# Nanobody replacements at a phospholipase A2 interface

Target, phospholipase A2 from Bifurcata: MKIHWGLMVLLIYGVLKADGSLLEFGHMIRKLTGKTAFPYYTSYGCYCGLGGKGQPRDATDSCCFAHDCCYGKLKDCHTKTERYNYTIEGGNVTCGNGSQCETQICECDKTAAVCFRDNLDSYNKKYIFYPDTHCTEKTMPC

Starting nanobody, numbered sequentially along the chain: QVQLVESGGGLVQAEGSLRLSCLVSGDTLSLFLMGWYRQAPGKQREFVARIFFNDITKYADSVRGRFTISKDNSKKTLYLQMGSLQPEDTAVYYCRLLYNSDYWGQGTQVTVSS

Here is the predicted structure of the unmutated complex.
Amino acid sequence: MKIHWGLMVLLIYGVLKADGSLLEFGHMIRKLTGKTAFPYYTSYGCYCGLGGKGQPRDATDSCCFAHDCCYGKLKDCHTKTERYNYTIEGGNVTCGNGSQCETQICECDKTAAVCFRDNLDSYNKKYIFYPDTHCTEKTMPC
Amino acid sequence: QVQLVESGGGLVQAEGSLRLSCLVSGDTLSLFLMGWYRQAPGKQREFVARIFFNDITKYADSVRGRFTISKDNSKKTLYLQMGSLQPEDTAVYYCRLLYNSDYWGQGTQVTVSS
Repeated sequence: MKIHWGLMVLLIYGVLKADGSLLEFGHMIRKLTGKTAFPYYTSYGCYCGLGGKGQPRDATDSCCFAHDCCYGKLKDCHTKTERYNYTIEGGNVTCGNGSQCETQICECDKTAAVCFRDNLDSYNKKYIFYPDTHCTEKTMPC
Repeated sequence: QVQLVESGGGLVQAEGSLRLSCLVSGDTLSLFLMGWYRQAPGKQREFVARIFFNDITKYADSVRGRFTISKDNSKKTLYLQMGSLQPEDTAVYYCRLLYNSDYWGQGTQVTVSS
């Protein structure tokens, strides 16, 4: 197994492969906000990125909390790896036809990407790479 | 299930005032991120005002200084105090709550006559 190229491949190929639906989500984010998902939305606040606890820091972080909850409702779906069809036209996202899981995952992602755009005015760079040790409030239930 | 019910719309003369209310019912712990949006005939829905759980607010430029968003967590109610109303403010006004999902009300009509 040759993984000494793993820095580049792990970040680009392995993440993309393991998180197939995140390609669509990342594209939505970039198209609607002008910001790439990494690093602007993959490590933001208490809920944007891996895991989540405490209270969201701001409106952008709240978008991520809602997105985490949305995925959590799809227990029988592979929310991170299922691909789906969608179109973006004039800043409007339309989820295409697909299985129930594909459509529901798309709607979760659409809601979050639109939410990010709607809250760009309060986006704060101090929350990029935010330490989870600062997320000390009681974790909000879905 | 969470429901949002708007009220307080109606017909008002220019320069008049209205207060919109949005009652949140159902299984939610707090009024987390709430806002008002509006849609005039033939136009796209547009942002009006937003309030975060810690009371930080934002307004569209077109309503800044005339409208005030507020909430009452104990009553689970969002408010929009609208002052100095103009005919251009005529629209259906929608309440929005972002918590564990994106919830919308059915809207309330506001008509401002000249």

All structures and outcomes here were computed, not measured, with each effect judged from a predicted interface.

## Around the target's Ala66 and Ala59

The first trial put threonine in place of the binder's Leu98, a CDR3 residue that rested against the target's Ala66. Relative to the starting design, this weakened the predicted association, and the leucine stayed. The variant could not be placed reliably on the target. In this binding arrangement, the shorter, more polar threonine may have been unable to reach Ala66.

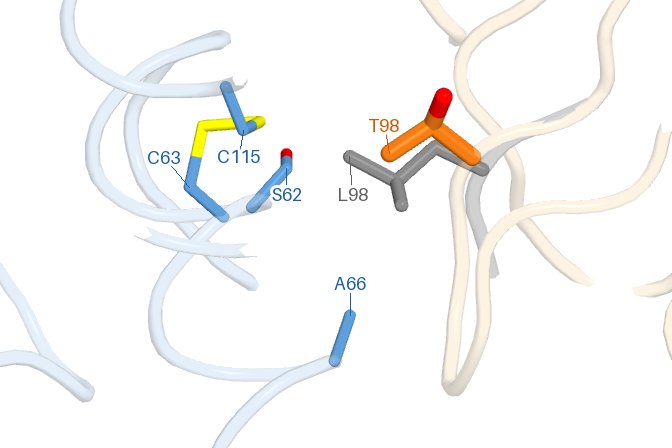
Threonine (orange) in place of Leu98 (gray), laid onto the earlier design's pose, with target residues Ser62, Cys63, Ala66 and Cys115 in blue. These views use one predicted model apiece and draw its polar contacts as dashes; the text goes by what most predictions agree on, which may be fewer bonds.

Next came isoleucine in place of Phe52 in CDR2, whose ring lay against the target's Arg57, Asp58, Ala59 and Ser62. The modelled interface bound better, making this the best design so far. Ile52 touched only Ala59, and the nanobody shifted: its Phe53 gained the target's Pro56 and Met140, while its Leu98 left Ala66 and its Tyr99 lost Phe65 and a backbone hydrogen bond to Pro141. The smaller side chain probably allowed a more favorable seating.

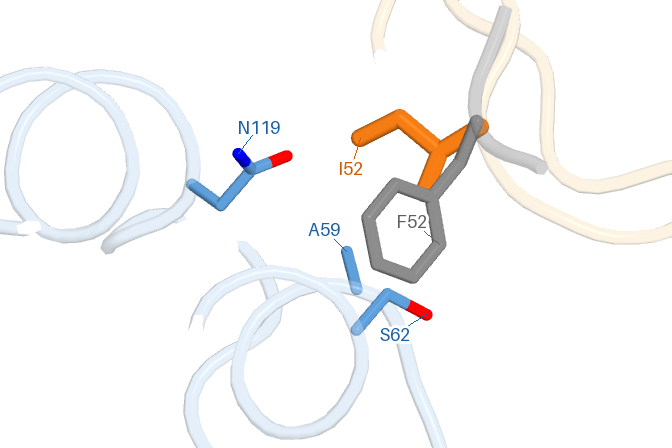
Isoleucine in place of Phe52, with the old binder laid onto the new pose, near target residues Ala59, Ser62 and Asn119.

## The target's tail, Asn119 and Pro56

The third trial put tyrosine in place of Leu31, a CDR1 residue with no consistent target contact. By the model's reckoning, the variant was about as good a binder as the best design so far, and it was not kept. Tyr31 found no steady partner either, which probably explains the indifference, although CDR3 picked up contacts with the target's Ala66, Cys69 and Thr111.

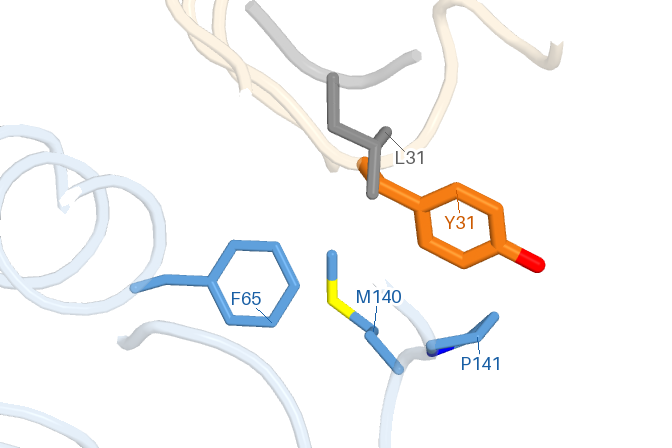
Tyrosine in place of Leu31, shown with target residues Phe65, Met140 and Pro141.

Also in CDR1, glutamate was tried in place of Leu29, which leaned on the target's terminal Cys142. The predicted grip was far looser than before, so the leucine remained. No dependable pose emerged. Glutamate trades a hydrophobic surface for a negative charge, which may be unwelcome beside a cysteine that also carries the chain's terminal carboxylate.

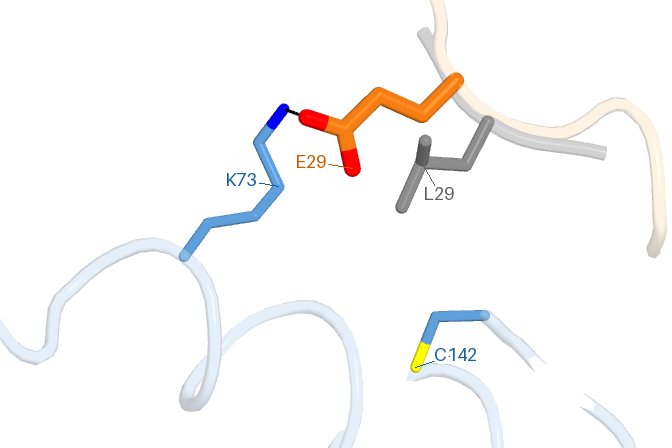
Glutamate in place of Leu29, shown with target residues Lys73 and Cys142.

The fifth trial put serine in place of Arg50 in CDR2, which both hydrogen-bonded to and lay against the target's Asn119. When this was introduced into the best design so far, predicted binding was greatly weakened, and the replacement was dropped. The model could not settle on a complex. Serine probably lacked the reach to engage Asn119, and it offered no positive charge to the neighboring Asp118 and Asp121.

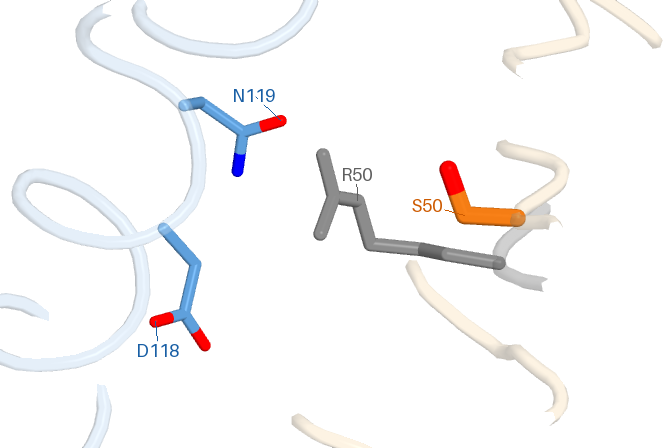
Serine in place of Arg50, shown with target residues Asp118 and Asn119.

Then tryptophan was tried in place of Phe53, the CDR2 ring covering the target's Gln55, Pro56 and Met140. The computed strength of binding persisted, and phenylalanine was retained. Trp53 kept those partners and added a hydrogen bond to the Pro56 backbone, while CDR3 gained contacts with Ala66, Cys69 and Lys73. The contacts do not explain why these extras brought no benefit, but either ring seemed to suit the patch.

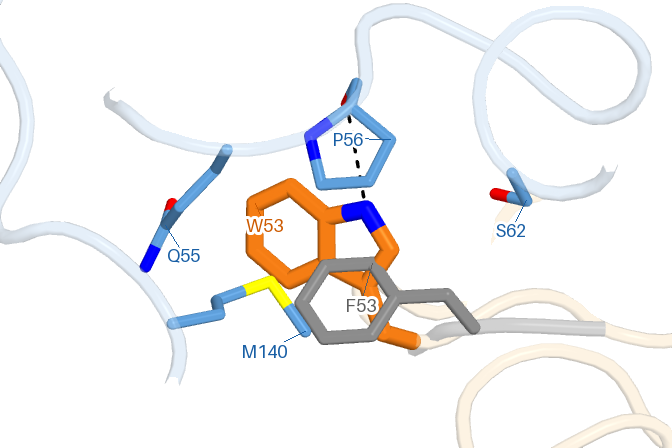
Tryptophan in place of Phe53, shown with target residues Gln55, Pro56, Ser62 and Met140.

## Around the target's Thr111, Lys73 and Cys142

The seventh trial returned to threonine in place of Leu98, now with Ile52 present and the leucine only brushing the target's Thr111. Relative to the best design so far, it strengthened the predicted association and was carried forward. Thr98 settled against the target's Cys115, though the salt bridge from the binder's Lys58 to Asp121 disappeared. The same replacement had hurt in the first trial, and only position 52 differed between the two backgrounds. The shifted pose had probably moved position 98 to a spot better suited to a compact side chain.

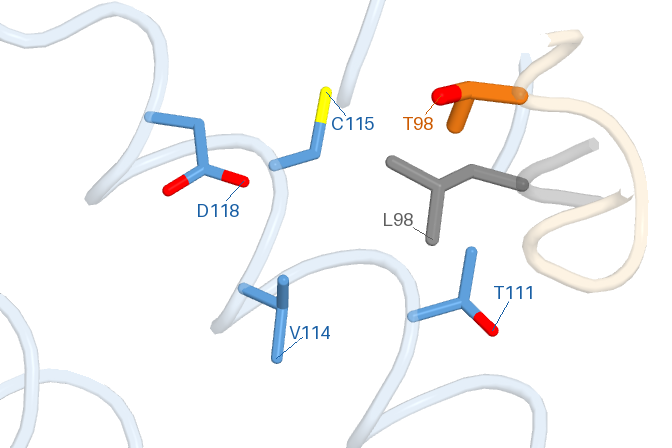
Threonine in place of Leu98, shown with target residues Thr111, Val114, Cys115 and Asp118.

Next door, tryptophan was tried in place of Tyr99, which at this point grazed the target's Ala66, Lys73 and Cys142. The modelled interface bound essentially no differently, so the tyrosine stayed. Trp99 lay against Lys73, and the binder's Leu29 regained contact with Cys142. A broad ring can cover a lysine's aliphatic stem, but here that apparently added little.

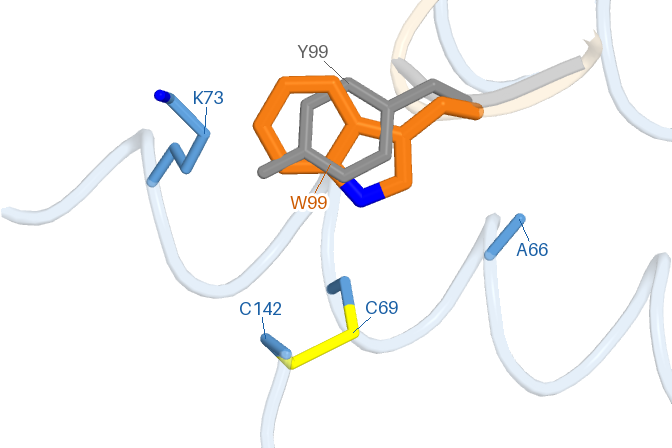
Tryptophan in place of Tyr99, shown with target residues Ala66, Cys69, Lys73 and Cys142.

The ninth trial put tyrosine in place of Leu29, which had no steady target contact in the best design so far. The model rated the variant a stronger binder, and it became the new reference. Tyr29 reached the target's Cys142. Together with the glutamate result, this suggests that the end of the target's chain prefers a large, uncharged surface to an acidic group.

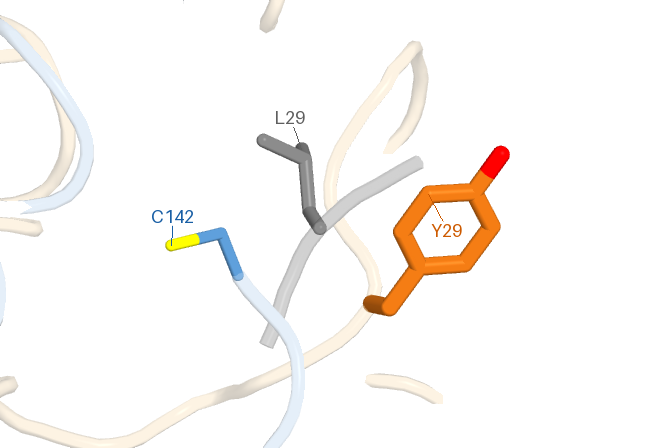
Tyrosine in place of Leu29, shown with target residue Cys142.

## The target's surface from Arg57 to Thr111

In CDR2, glutamate was tried in place of Ile56, which made only glancing contact with the target's Arg57. The predicted grip was looser than before, and the replacement was set aside. Glu56 formed no steady contact, despite the nearby arginine. The binder's Arg50 lost its packing against Asn119 and its salt bridge to Asp121, and Phe53 lost Met140. Those losses probably outweighed a restored bridge from Lys58 to Asp121 and CDR3 contacts with Cys69 and Thr111.

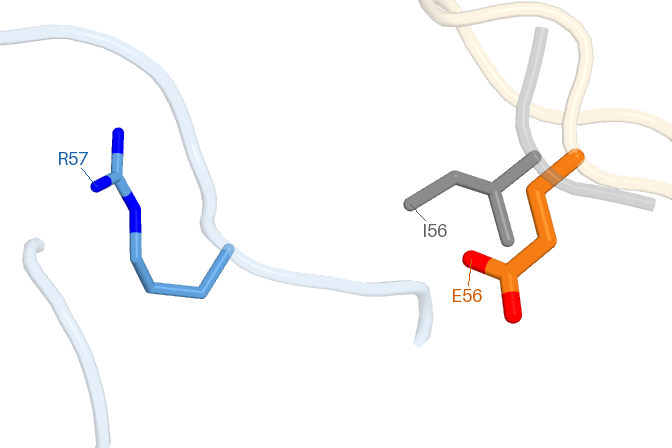
Glutamate in place of Ile56, shown with target residue Arg57.

The eleventh trial put phenylalanine in place of Leu33, a CDR1 residue resting on the target's Ser62. With this replacement, computed binding was greatly weakened, so the leucine was kept. The variant had no trustworthy placement. Position 33 faced a space bordered by the target's Ala59, Ser62, Cys115 and Asn119, where a rigid ring may have been too bulky.

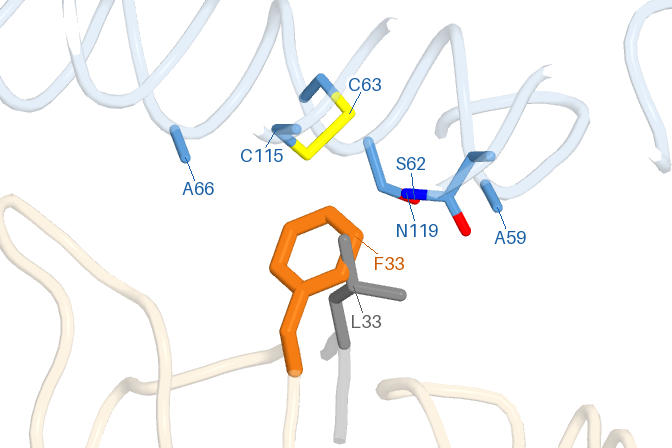
Phenylalanine in place of Leu33, shown with target residues Ala59, Ser62, Cys63, Ala66, Cys115 and Asn119.

In CDR3, glutamine was tried in place of Asn100, which touched the target's Cys70. The predicted strength of binding grew by a large margin, and this became the best design so far. Gln100 lay across Cys69, Cys70 and Lys73 and hydrogen-bonded to Lys73. The binder's Phe32 also gained Ser62, and its Tyr99 gained Phe65 and Ala66. One extra methylene probably let the amide reach the lysine while the stem covered the cysteines, helping neighboring residues settle onto the same helix.

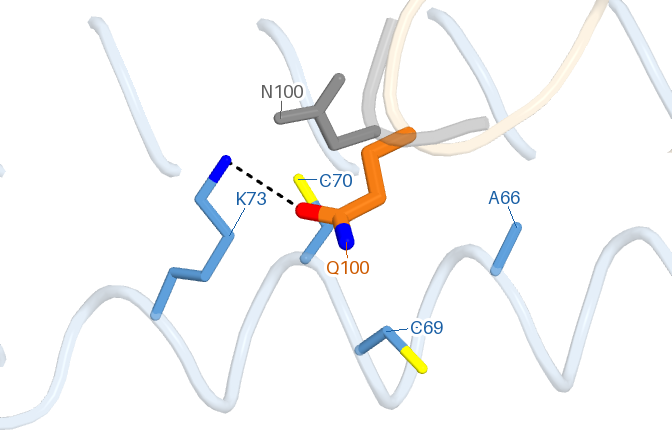
Glutamine in place of Asn100, shown with target residues Ala66, Cys69, Cys70 and Lys73.

The thirteenth trial put phenylalanine back in place of Ile52, which now sat against the target's Asp58 and Ala59. Relative to the best design so far, this greatly weakened the predicted association, and isoleucine stayed. No reliable complex was found. As in the second trial, the smaller residue was favored, perhaps because the ring obstructed the seating on which the later replacements depended.

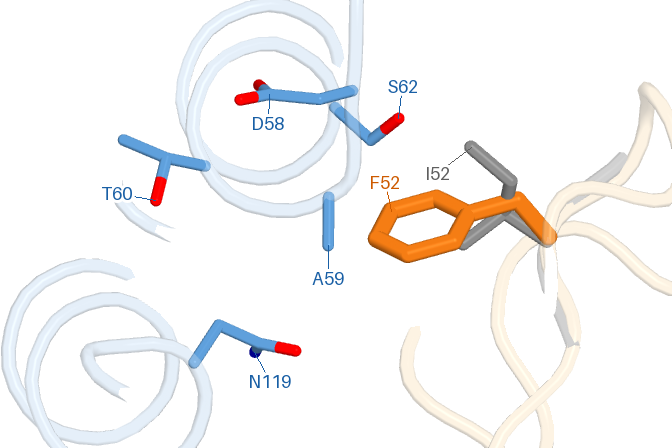
Phenylalanine in place of Ile52, laid onto the earlier design's pose, with target residues Asp58, Ala59, Thr60, Ser62 and Asn119.

Valine was then tried in place of Leu33, which by now lightly touched the target's Ala59, Ser62, Cys115 and Asn119. The modelled interface bound far worse, and the replacement was discarded. Val33 still skimmed Ser62 and Asn119 but no longer reached the other two. Such faint contacts hardly explain so large a drop. Since both a larger and a smaller residue fared badly, leucine probably had the right shape to fill this space or support the surrounding loops.

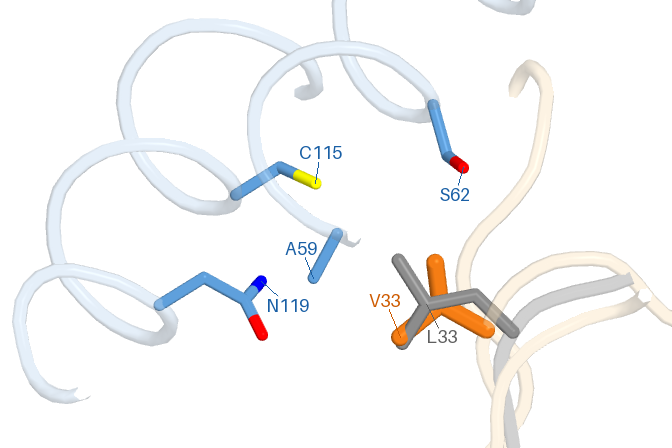
Valine in place of Leu33, shown with target residues Ala59, Ser62, Cys115 and Asn119.

The fifteenth trial put tyrosine in place of Ser101, a CDR3 residue just grazing the target's Thr111. By the model's reckoning, the variant was a weaker binder than the best design so far, and it was not kept. Tyr101 reached the target's Glu107, and the binder's Tyr99 switched from Phe65 and Ala66 to packing and hydrogen bonding with Lys73. Phe32 also lost Ser62. The added bulk probably drew the binder away from more useful helix contacts.

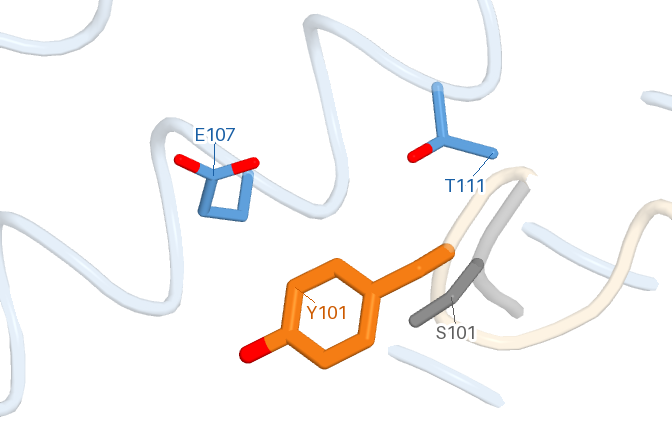
Tyrosine in place of Ser101, shown with target residues Glu107 and Thr111.

## The interface as a whole

The best design overall came from the twelfth trial and carried Tyr29, Ile52, Thr98 and Gln100. It was predicted to bind far better than the start, with a confidently modelled interface.

Its sequence: QVQLVESGGGLVQAEGSLRLSCLVSGDTYSLFLMGWYRQAPGKQREFVARIIFNDITKYADSVRGRFTISKDNSKKTLYLQMGSLQPEDTAVYYCRLTYQSDYWGQGTQVTVSS

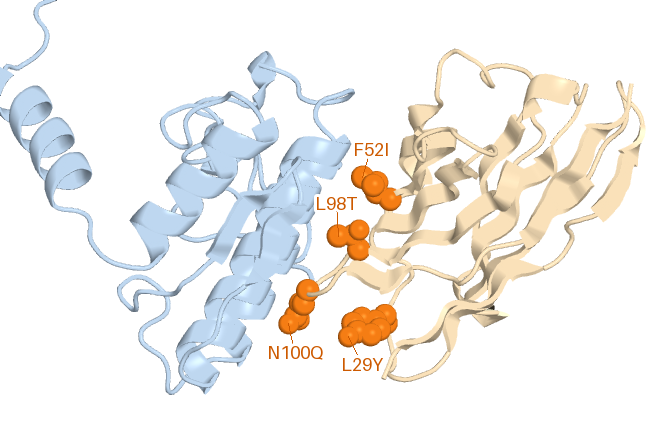
The whole final complex, with the target in pale blue, the binder in pale orange and side chains that differ from the start as orange spheres.

The predictions favored a long, positively charged residue at binder position 50, where arginine hydrogen-bonded to the target's Asn119 and Ser122 and paired with Asp121, while Arg96 paired with Asp118. They favored glutamine at 100 to span Cys69, Cys70 and Lys73, and a moderately sized aliphatic residue at 52 against Asp58 and Ala59. Threonine at 98 suited Cys115, but only with Ile52 in place.

Aromatic rings covered the rest: the binder's Phe32 on Ser62, Phe65 and Met140, Phe53 on Gln55, Pro56 and Met140, and Tyr99 on Phe65 and Ala66. Tryptophan at 53 or 99 offered no predicted gain. Tyrosine was favored at 29, although its Cys142 contact was not among the final design's steady ones.

The predictions argued against glutamate at 29 or 56, serine at 50, bulky rings at 52 or 101, and either enlarging or shortening Leu33.